The starting design was an 85-residue helical minibinder directed at a DUF2635 domain-containing protein from Gammaproteobacteria. All structures and outcomes described here were computed, and none has been tested by experiment.

Target sequence: MEQNQIKVKPAKASVPVRKENGEFLKQEGETVTRSAFWVRRLKDGDVVQVEQSAKKTRAKAQETGE

Starting binder sequence: GPDFMAAAKKAGFPLEIQVDAQNTYYSASARISSPKERFAVFESKMREAMSDYLKMTGGKGAAAFSKKMEEDFLEYARREILAEQ

Modelled complex:
Amino acid sequence: MEQNQIKVKPAKASVPVRKENGEFLKQEGETVTRSAFWVRRLKDGDVVQVEQSAKKTRAKAQETGE
Amino acid sequence: GPDFMAAAKKAGFPLEIQVDAQNTYYSASARISSPKERFAVFESKMREAMSDYLKMTGGKGAAAFSKKMEEDFLEYARREILAEQ
């Protein structure tokens, strides 16, 4: 079974997007159900999926022989 | 610009169509400067959304709507969008 949740945000900050309940989609994005409504918003380029990003300073690698 | 969500509500469309109308207008307005082209895209997208809605709901529930309602709404939208300039 595919996961039914995706995180989406407006594709352009200056272009508002309304959710199915009539409220505005948050600029940072929200987790929503992957419904026909949201698939259409993705297909039309109104929203983009938000992916997790790695954000961290690389820790020093320590090399130890076994 | 026009409040297509309110207009669709007044015409008796379901909330999903009301929201689709407003979102479609936002998108078209941001990407298309020509009023004629903006309406053409709006019309195409709205016909698709309404068709998809009727398929998914079987034309049942509070939200059954007619071809005449669709055509009347699109004529309203044509007048509103072409008046922008």

The binder's second helix lay across a target loop, from Val15 to Asn21, and a target helix carrying Phe37, Arg40 and Arg41. Binder Glu16, Val19 and Asp20 gathered around target Phe37, with Glu16 forming a salt bridge to Arg40 and Asp20 to both arginines. Further along, binder Asn23 hydrogen-bonded to the backbone of target Arg18, and binder Ser27 to target Asp46. From the binder's third helix, Lys45 and Asp52 paired with target Asp44 and Arg40, respectively.

## Trial 1: positions 22 and 45

Within the binder, replacing Gln22 with Ile and Lys45 with Arg greatly increased predicted affinity. Position 22, on the second helix, only grazed target Arg18 before and after. Arg45 stayed against target Asp44 but lacked the lysine's salt bridge. These contacts did not explain the gain. The variant became the current lead, carrying both replacements forward.

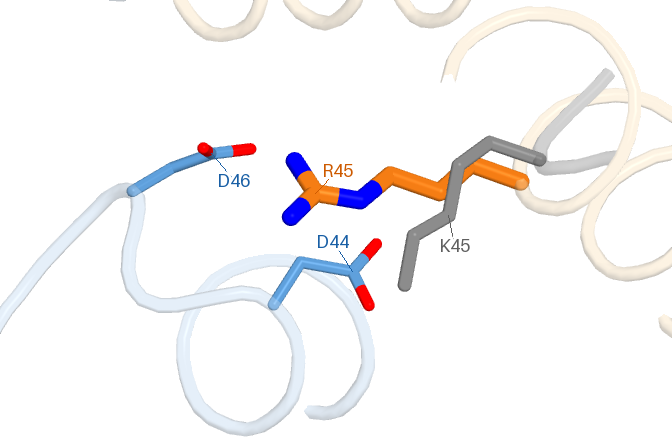
Binder Lys45 to Arg is shown with target Asp44 and Asp46, with the old side chain gray, the new one orange and target residues blue. The close-ups each come from a single predicted structure, whose polar contacts are dashed; the text counts only contacts that most of the models share.

## Trial 2: positions 24 and 31

With Thr24 to Gln and Arg31 to Trp, predicted binding weakened sharply. Gln24 gained a hydrogen bond to target Asp44, and Trp31 rested on target Lys12, removing a close approach of positive charges. Both changes looked favorable locally, but binder Glu16 lost its salt bridge to target Arg40, which may have outweighed them. Neither was kept.

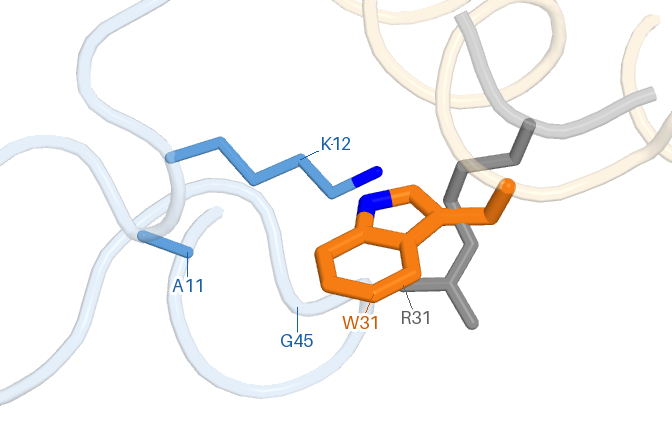
Binder Arg31 to Trp is shown with target Ala11, Lys12 and Gly45.

## Trial 3: positions 16 and 23

The variant with Glu16 to His and Asn23 to Leu was predicted to bind far less tightly than the current lead and was dropped. It could not be placed reliably on the target. Histidine lacks the negative charge that paired with target Arg40, and leucine's side chain cannot hydrogen-bond to the target Arg18 backbone, so either could have contributed.

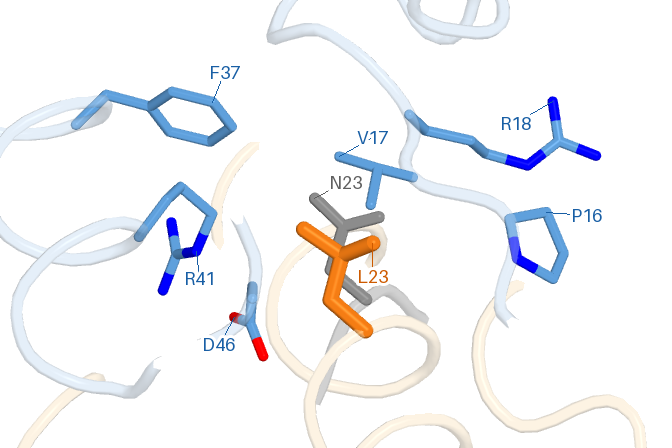
Binder Asn23 to Leu is shown with target Val17, Arg18, Phe37 and Arg41.

## Trial 4: positions 15 and 49

The replacements Leu15 to Asn and Ala49 to Asp greatly decreased computed affinity and were discarded. Asn15 traded packing on target Asn21 for a hydrogen bond to the target Glu20 backbone. Where Ala49 had touched target Arg40, Asp49 brought a negative charge near target Asp44, and binder Asp52 lost its bridge to Arg40. Repulsion plausibly outweighed the contacts gained elsewhere.

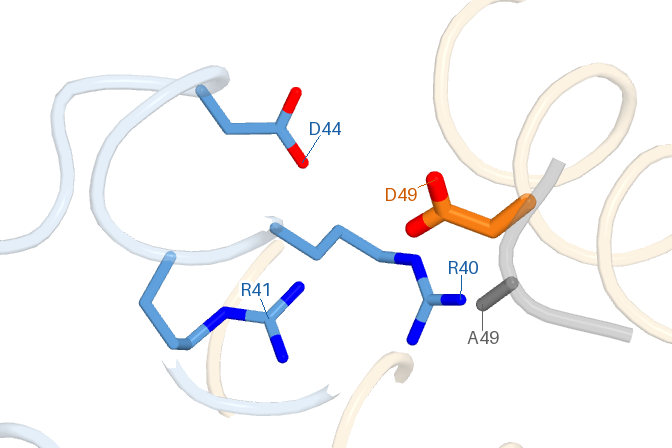
Binder Ala49 to Asp is shown with target Arg40, Arg41 and Asp44.

## Trial 5: positions 27 and 45

With Ser27 to Phe and Arg45 to Met, modelled binding became much weaker, and the current lead stood. The serine's hydrogen bond to target Asp46 disappeared, and the larger ring only skimmed the nearby surface. Met45 still lay against target Asp44 but carried no charge. This acidic patch may prefer polar partners.

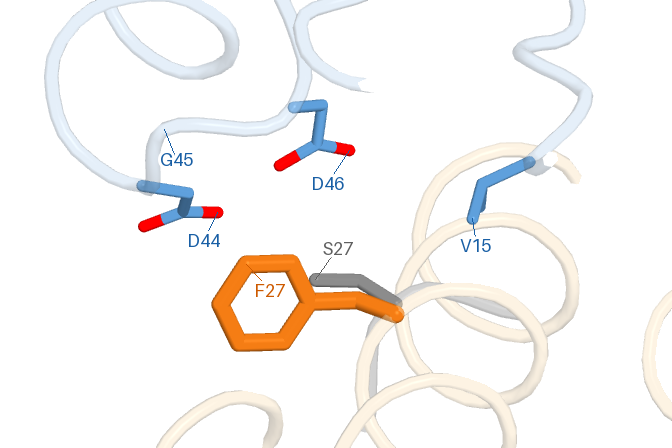
Binder Ser27 to Phe is shown with target Val15, Asp44, Gly45 and Asp46.

## Trial 6: positions 23 and 45

The variant with Asn23 to Gln and Arg45 to Lys was predicted to bind less tightly than the current lead and was not retained. Gln23 preserved the hydrogen bond to the target Arg18 backbone, and Lys45 restored the salt bridge to target Asp44. However, binder Tyr26 and Ala30 lost contact with target Pro16 and Val15, perhaps because the longer glutamine held that loop further away.

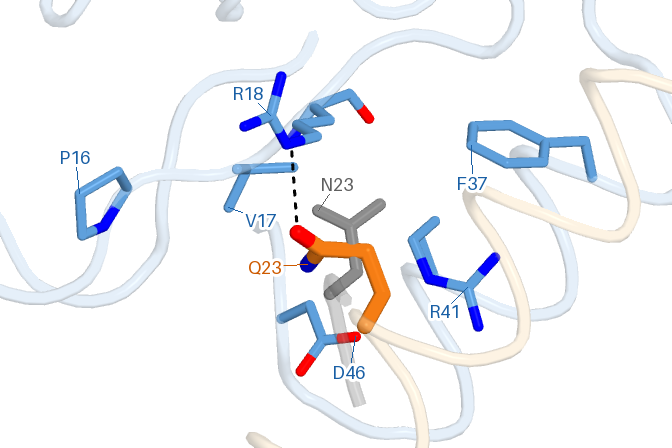
Binder Asn23 to Gln is shown with target Val17, Arg18 and Arg41.

## Trial 7: positions 15 and 16

Changing Leu15 to Val and Glu16 to Asp greatly reduced predicted affinity, and neither change was kept. Val15 no longer packed against target Asn21. Asp16 retained the glutamate's charge but lost its contacts with target Phe37 and Arg40, sitting near the like charge of target Glu20. Reach therefore appeared to matter as well as charge.

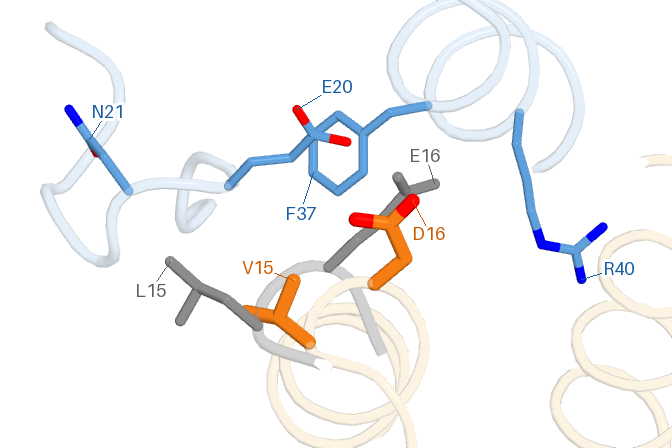
Binder Glu16 to Asp and Leu15 to Val are shown with target Glu20, Asn21, Phe37 and Arg40.

## Trial 8: positions 23 and 30

With Asn23 to Tyr and Ala30 to Met, computed binding fell steeply, leaving the current lead in place. The original residues had fitted against the target loop, Asn23 at Val17 and Arg18, and Ala30 at Val15. No dependable arrangement emerged for the variant, so crowding by the larger side chains remained only a possibility.

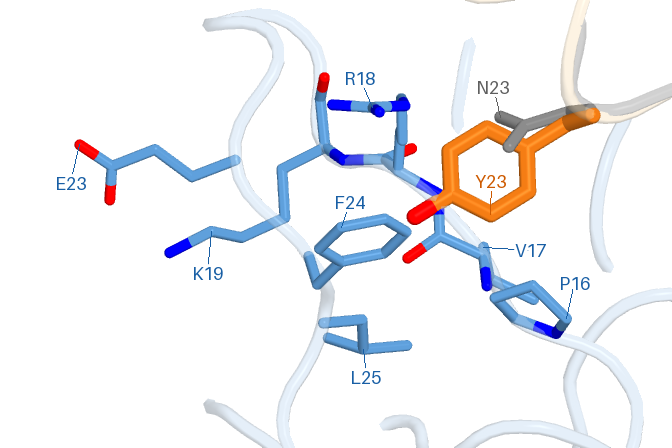
Binder Asn23 to Tyr, laid onto the earlier design's pose, is shown with target Pro16, Val17, Arg18 and Phe24.

## Trial 9: positions 27 and 31

The variant with Ser27 to Tyr and Arg31 to Asp was expected to bind far less tightly than the current lead and was set aside. Its position on the target was uncertain. An aspartate might have complemented target Lys12, but the bulky tyrosine may not have fitted where serine had hydrogen-bonded to target Asp46.

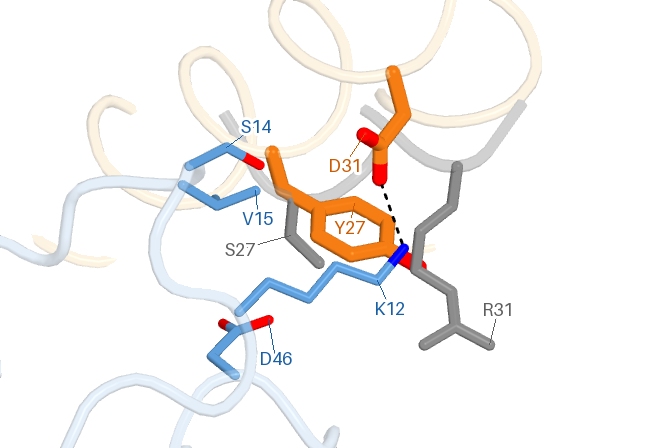
Binder Ser27 to Tyr and Arg31 to Asp are shown with target Lys12, Val15 and Asp46.

## Trial 10: positions 19 and 20

The replacements Val19 to Gln and Asp20 to Met sharply lowered predicted affinity and were discarded. The complex was too uncertain to assign new contacts. The pair put a polar group where valine had met target Phe37 and removed the charge facing target Arg40 and Arg41, a likely mismatch at each site.

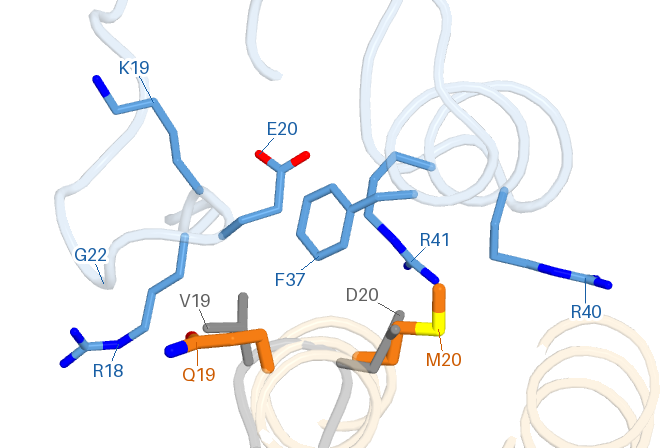
Binder Val19 to Gln and Asp20 to Met are shown with target Arg18, Phe37, Arg40 and Arg41.

## Trial 11: positions 15 and 20

With Leu15 to Ser and Asp20 to Trp, modelled binding weakened greatly, and the current lead was unchanged. Ser15 made no lasting contact with the target. Trp20 lay against target Arg40 and Arg41 without the aspartate's salt bridges, and binder Glu16 also lost its bridge to Arg40. A new pairing of binder Glu48 with that arginine apparently did not compensate.

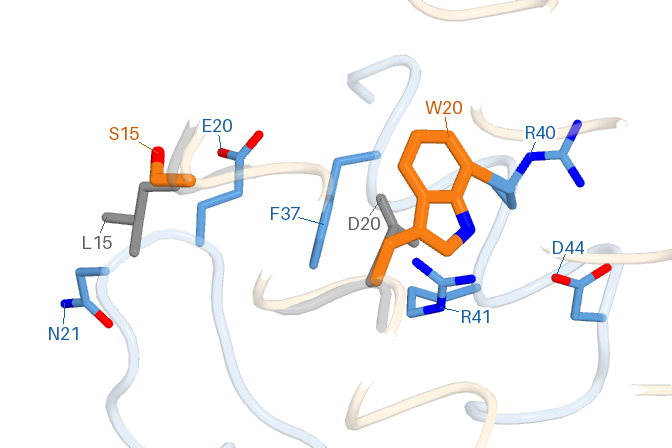
Binder Asp20 to Trp and Leu15 to Ser are shown with target Asn21, Phe37, Arg40 and Arg41.

## Trial 12: positions 20 and 30

The variant with Asp20 to Gly and Ala30 to Met was predicted to bind much less tightly than the current lead and was dropped. Met30 touched target Val15 as alanine had. Gly20 gave up the packing on target Phe37 and the salt bridges to target Arg40 and Arg41. That loss seemed the likelier cause, and glycine also tends to destabilize helices.

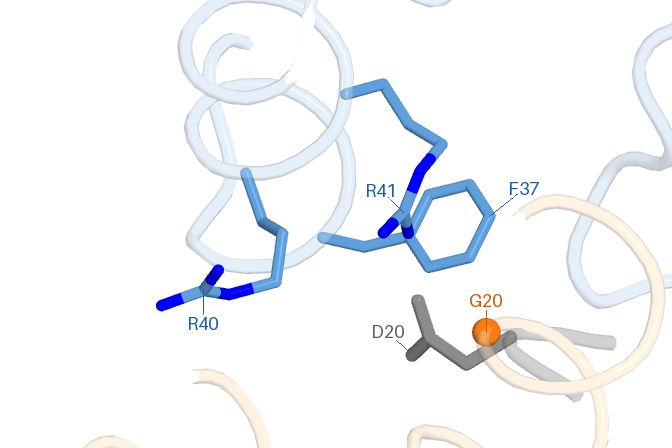
Binder Asp20 to Gly is shown with target Phe37, Arg40 and Arg41.

## Trial 13: positions 20 and 45

Changing Asp20 to Tyr and Arg45 to Asn greatly decreased computed affinity, and neither was carried forward. No trustworthy placement was obtained. Each replacement removed a charge complementary to the target, the first facing Arg40 and Arg41 and the second beside Asp44, which probably reduced electrostatic attraction.

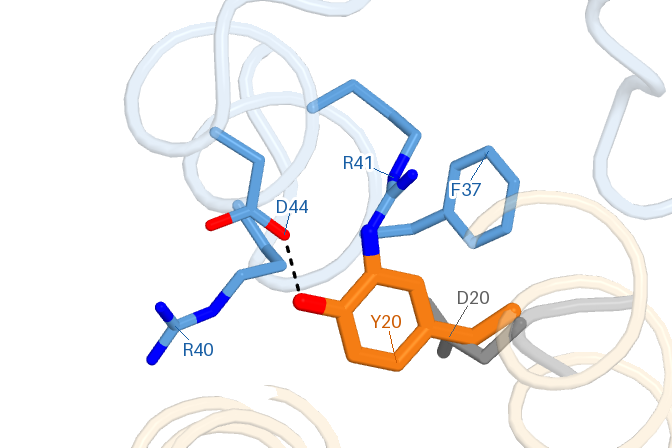
Binder Asp20 to Tyr is shown with target Phe37, Arg40, Arg41 and Asp44.

## Trial 14: positions 5 and 23

With Met5 to Gln and Asn23 to Leu, predicted binding dropped steeply, and the current lead stood. On the first helix, Gln5 only brushed target Arg18, against which methionine had packed. Leu23 contacted target Val17, Phe37 and Arg41 but lost the hydrogen bond to the Arg18 backbone. Nonpolar packing seemed a poor substitute, although the two replacements could not be separated.

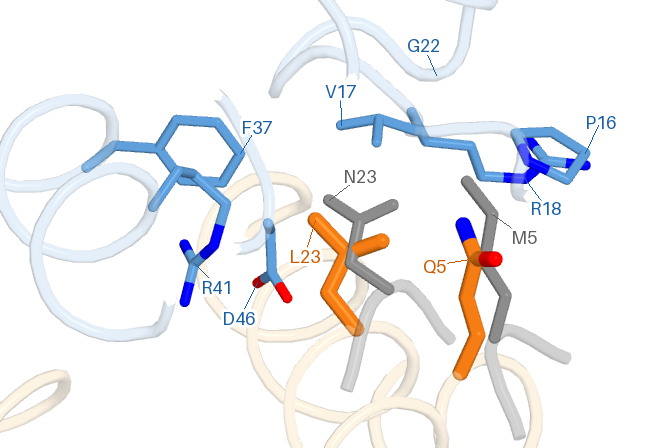
Binder Asn23 to Leu and Met5 to Gln are shown with target Val17, Arg18, Phe37 and Arg41.

## Trial 15: positions 16 and 48

The variant with Glu16 to Tyr and Glu48 to Asp was expected to bind far less tightly than the current lead and was not kept. Tyr16 maintained contact with target Phe37 but could not form a salt bridge to target Arg40. The shorter Asp48 exchanged a bridge to target Lys43 for a backbone hydrogen bond with Arg40. Lost charge pairing was a plausible cause.

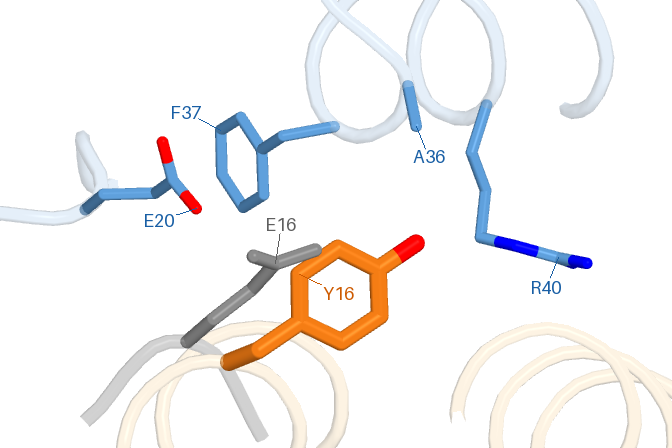
Binder Glu16 to Tyr is shown with target Glu20, Ala36, Phe37 and Arg40.

## Trial 16: positions 15 and 19

The replacements Leu15 to His and Val19 to Trp strongly reduced modelled affinity and were discarded. Leucine had rested on target Asn21, and valine between target Arg18 and Phe37. Tryptophan may have been too large for that space, but the variant had no well-defined placement to confirm this.

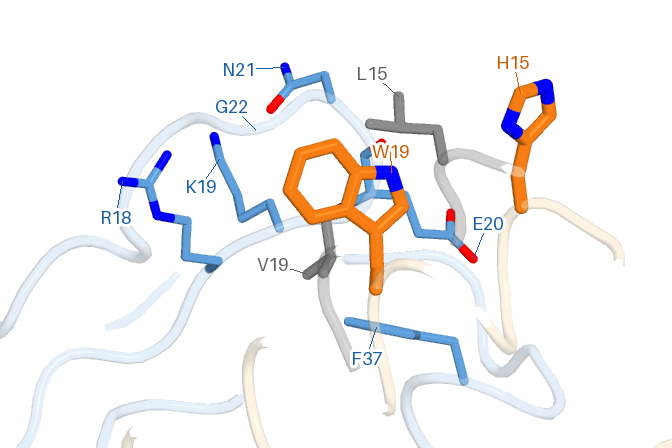
Binder Val19 to Trp and Leu15 to His are shown with target Arg18, Asn21 and Phe37.

## Trial 17: positions 19 and 26

With Val19 to Ala and Tyr26 to Asp, predicted binding improved. Ala19 kept contact with target Phe37 but not Arg18, and Asp26 largely gave up the tyrosine's packing on target Pro16. Meanwhile, binder Glu16 and Asn23 gained contact with target Glu20 and Arg41, respectively. The smaller side chains may have let the helix settle closer. Both were carried into the new current lead.

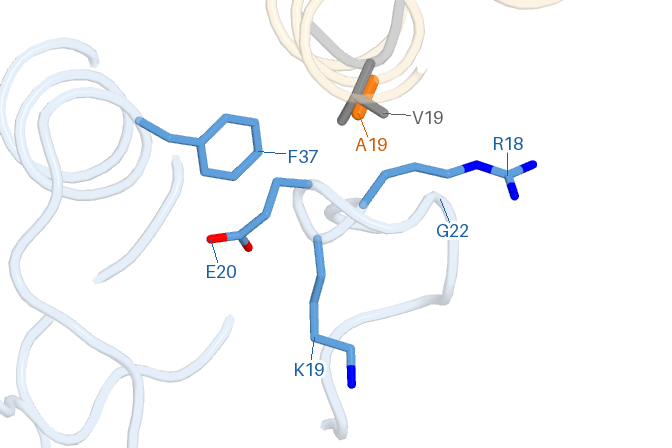
Binder Val19 to Ala is shown with target Arg18, Glu20 and Phe37.

## Trial 18: positions 15 and 16

The variant with Leu15 to Met and Glu16 to Lys was predicted to bind far less tightly than the current lead and was dropped. Met15 touched target Asn21 but no longer Gly22. Lys16 formed a salt bridge with target Glu20 and left target Phe37 and Arg40, while binder Asp20 also lost its bridge to Arg40. The new pairing apparently did not repay these losses.

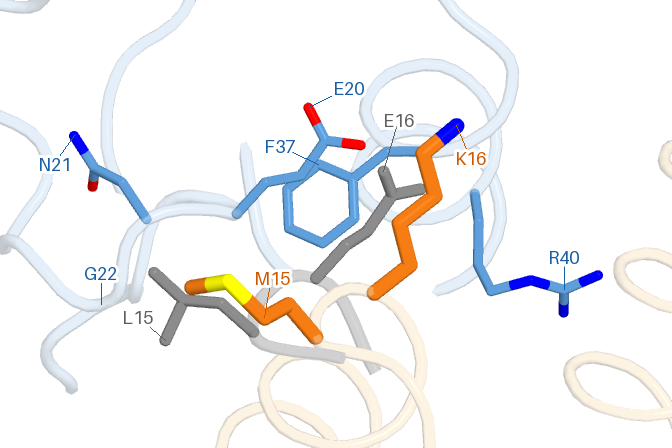
Binder Glu16 to Lys and Leu15 to Met are shown with target Glu20, Asn21, Phe37 and Arg40.

## Trial 19: positions 28 and 50

Within the binder, Ala28 to Val and Met50 to Phe increased predicted affinity, and both were kept. Neither position, on the second and third helices respectively, made sustained contact with the target before or after, although binder Arg31 gained packing on target Lys12. Better packing inside the binder was possible, but the contacts did not establish a cause.

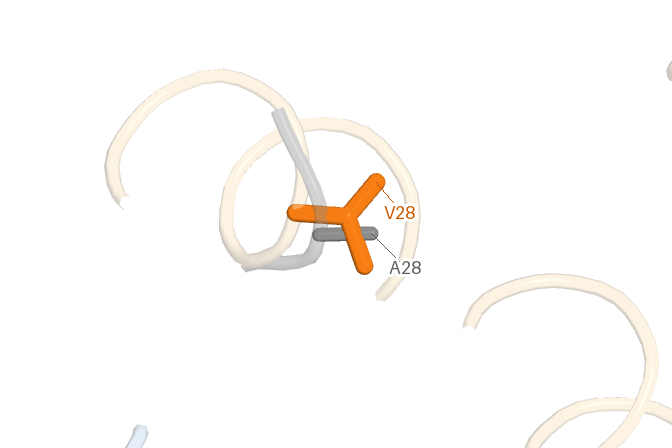
Binder Ala28 to Val is shown, with no target residue close enough to be drawn.

## The resulting design

The best design came from trial 19 and was predicted to bind far more tightly than the starting design. It carried Val19 to Ala, Gln22 to Ile, Tyr26 to Asp, Ala28 to Val, Lys45 to Arg and Met50 to Phe, and its interface was modelled with confidence.

Final binder sequence: GPDFMAAAKKAGFPLEIQADAINTYDSVSARISSPKERFAVFESRMREAFSDYLKMTGGKGAAAFSKKMEEDFLEYARREILAEQ

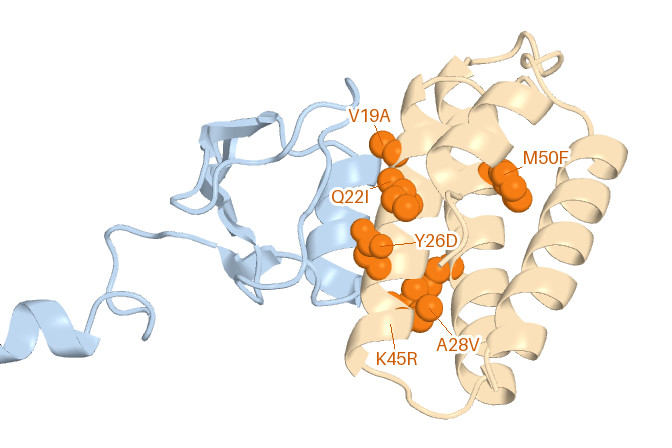
The whole final complex is shown with the target pale blue, the binder pale orange and side chains that differ from the start as orange spheres.

## What the predictions favored

Because replacements came in pairs, preferences at single positions remained inferences. The predictions favored a second helix with Glu16, Asp20 and a small nonpolar residue at position 19 around target Phe37. Asp20 paired with target Arg40 and Arg41, while Glu16 retained its packing, though not its Arg40 salt bridge, in the final complex. Along the target loops, they favored binder Leu15 against Asn21 and compact hydrogen-bonding residues, binder Asn23 for the Arg18 backbone and binder Ser27 for Asp46. The third helix supplied complementary charges, with binder Arg45, Glu48 and Asp52 facing target Asp44, Lys43 and Arg40, and a small, neutral Ala49 among them.

The changes to avoid, on these predictions, were removing the acid at binder position 20, shortening Glu16 or altering its charge, adding bulk at positions 19, 23 or 27, and placing an acid at position 49 beside target Asp44.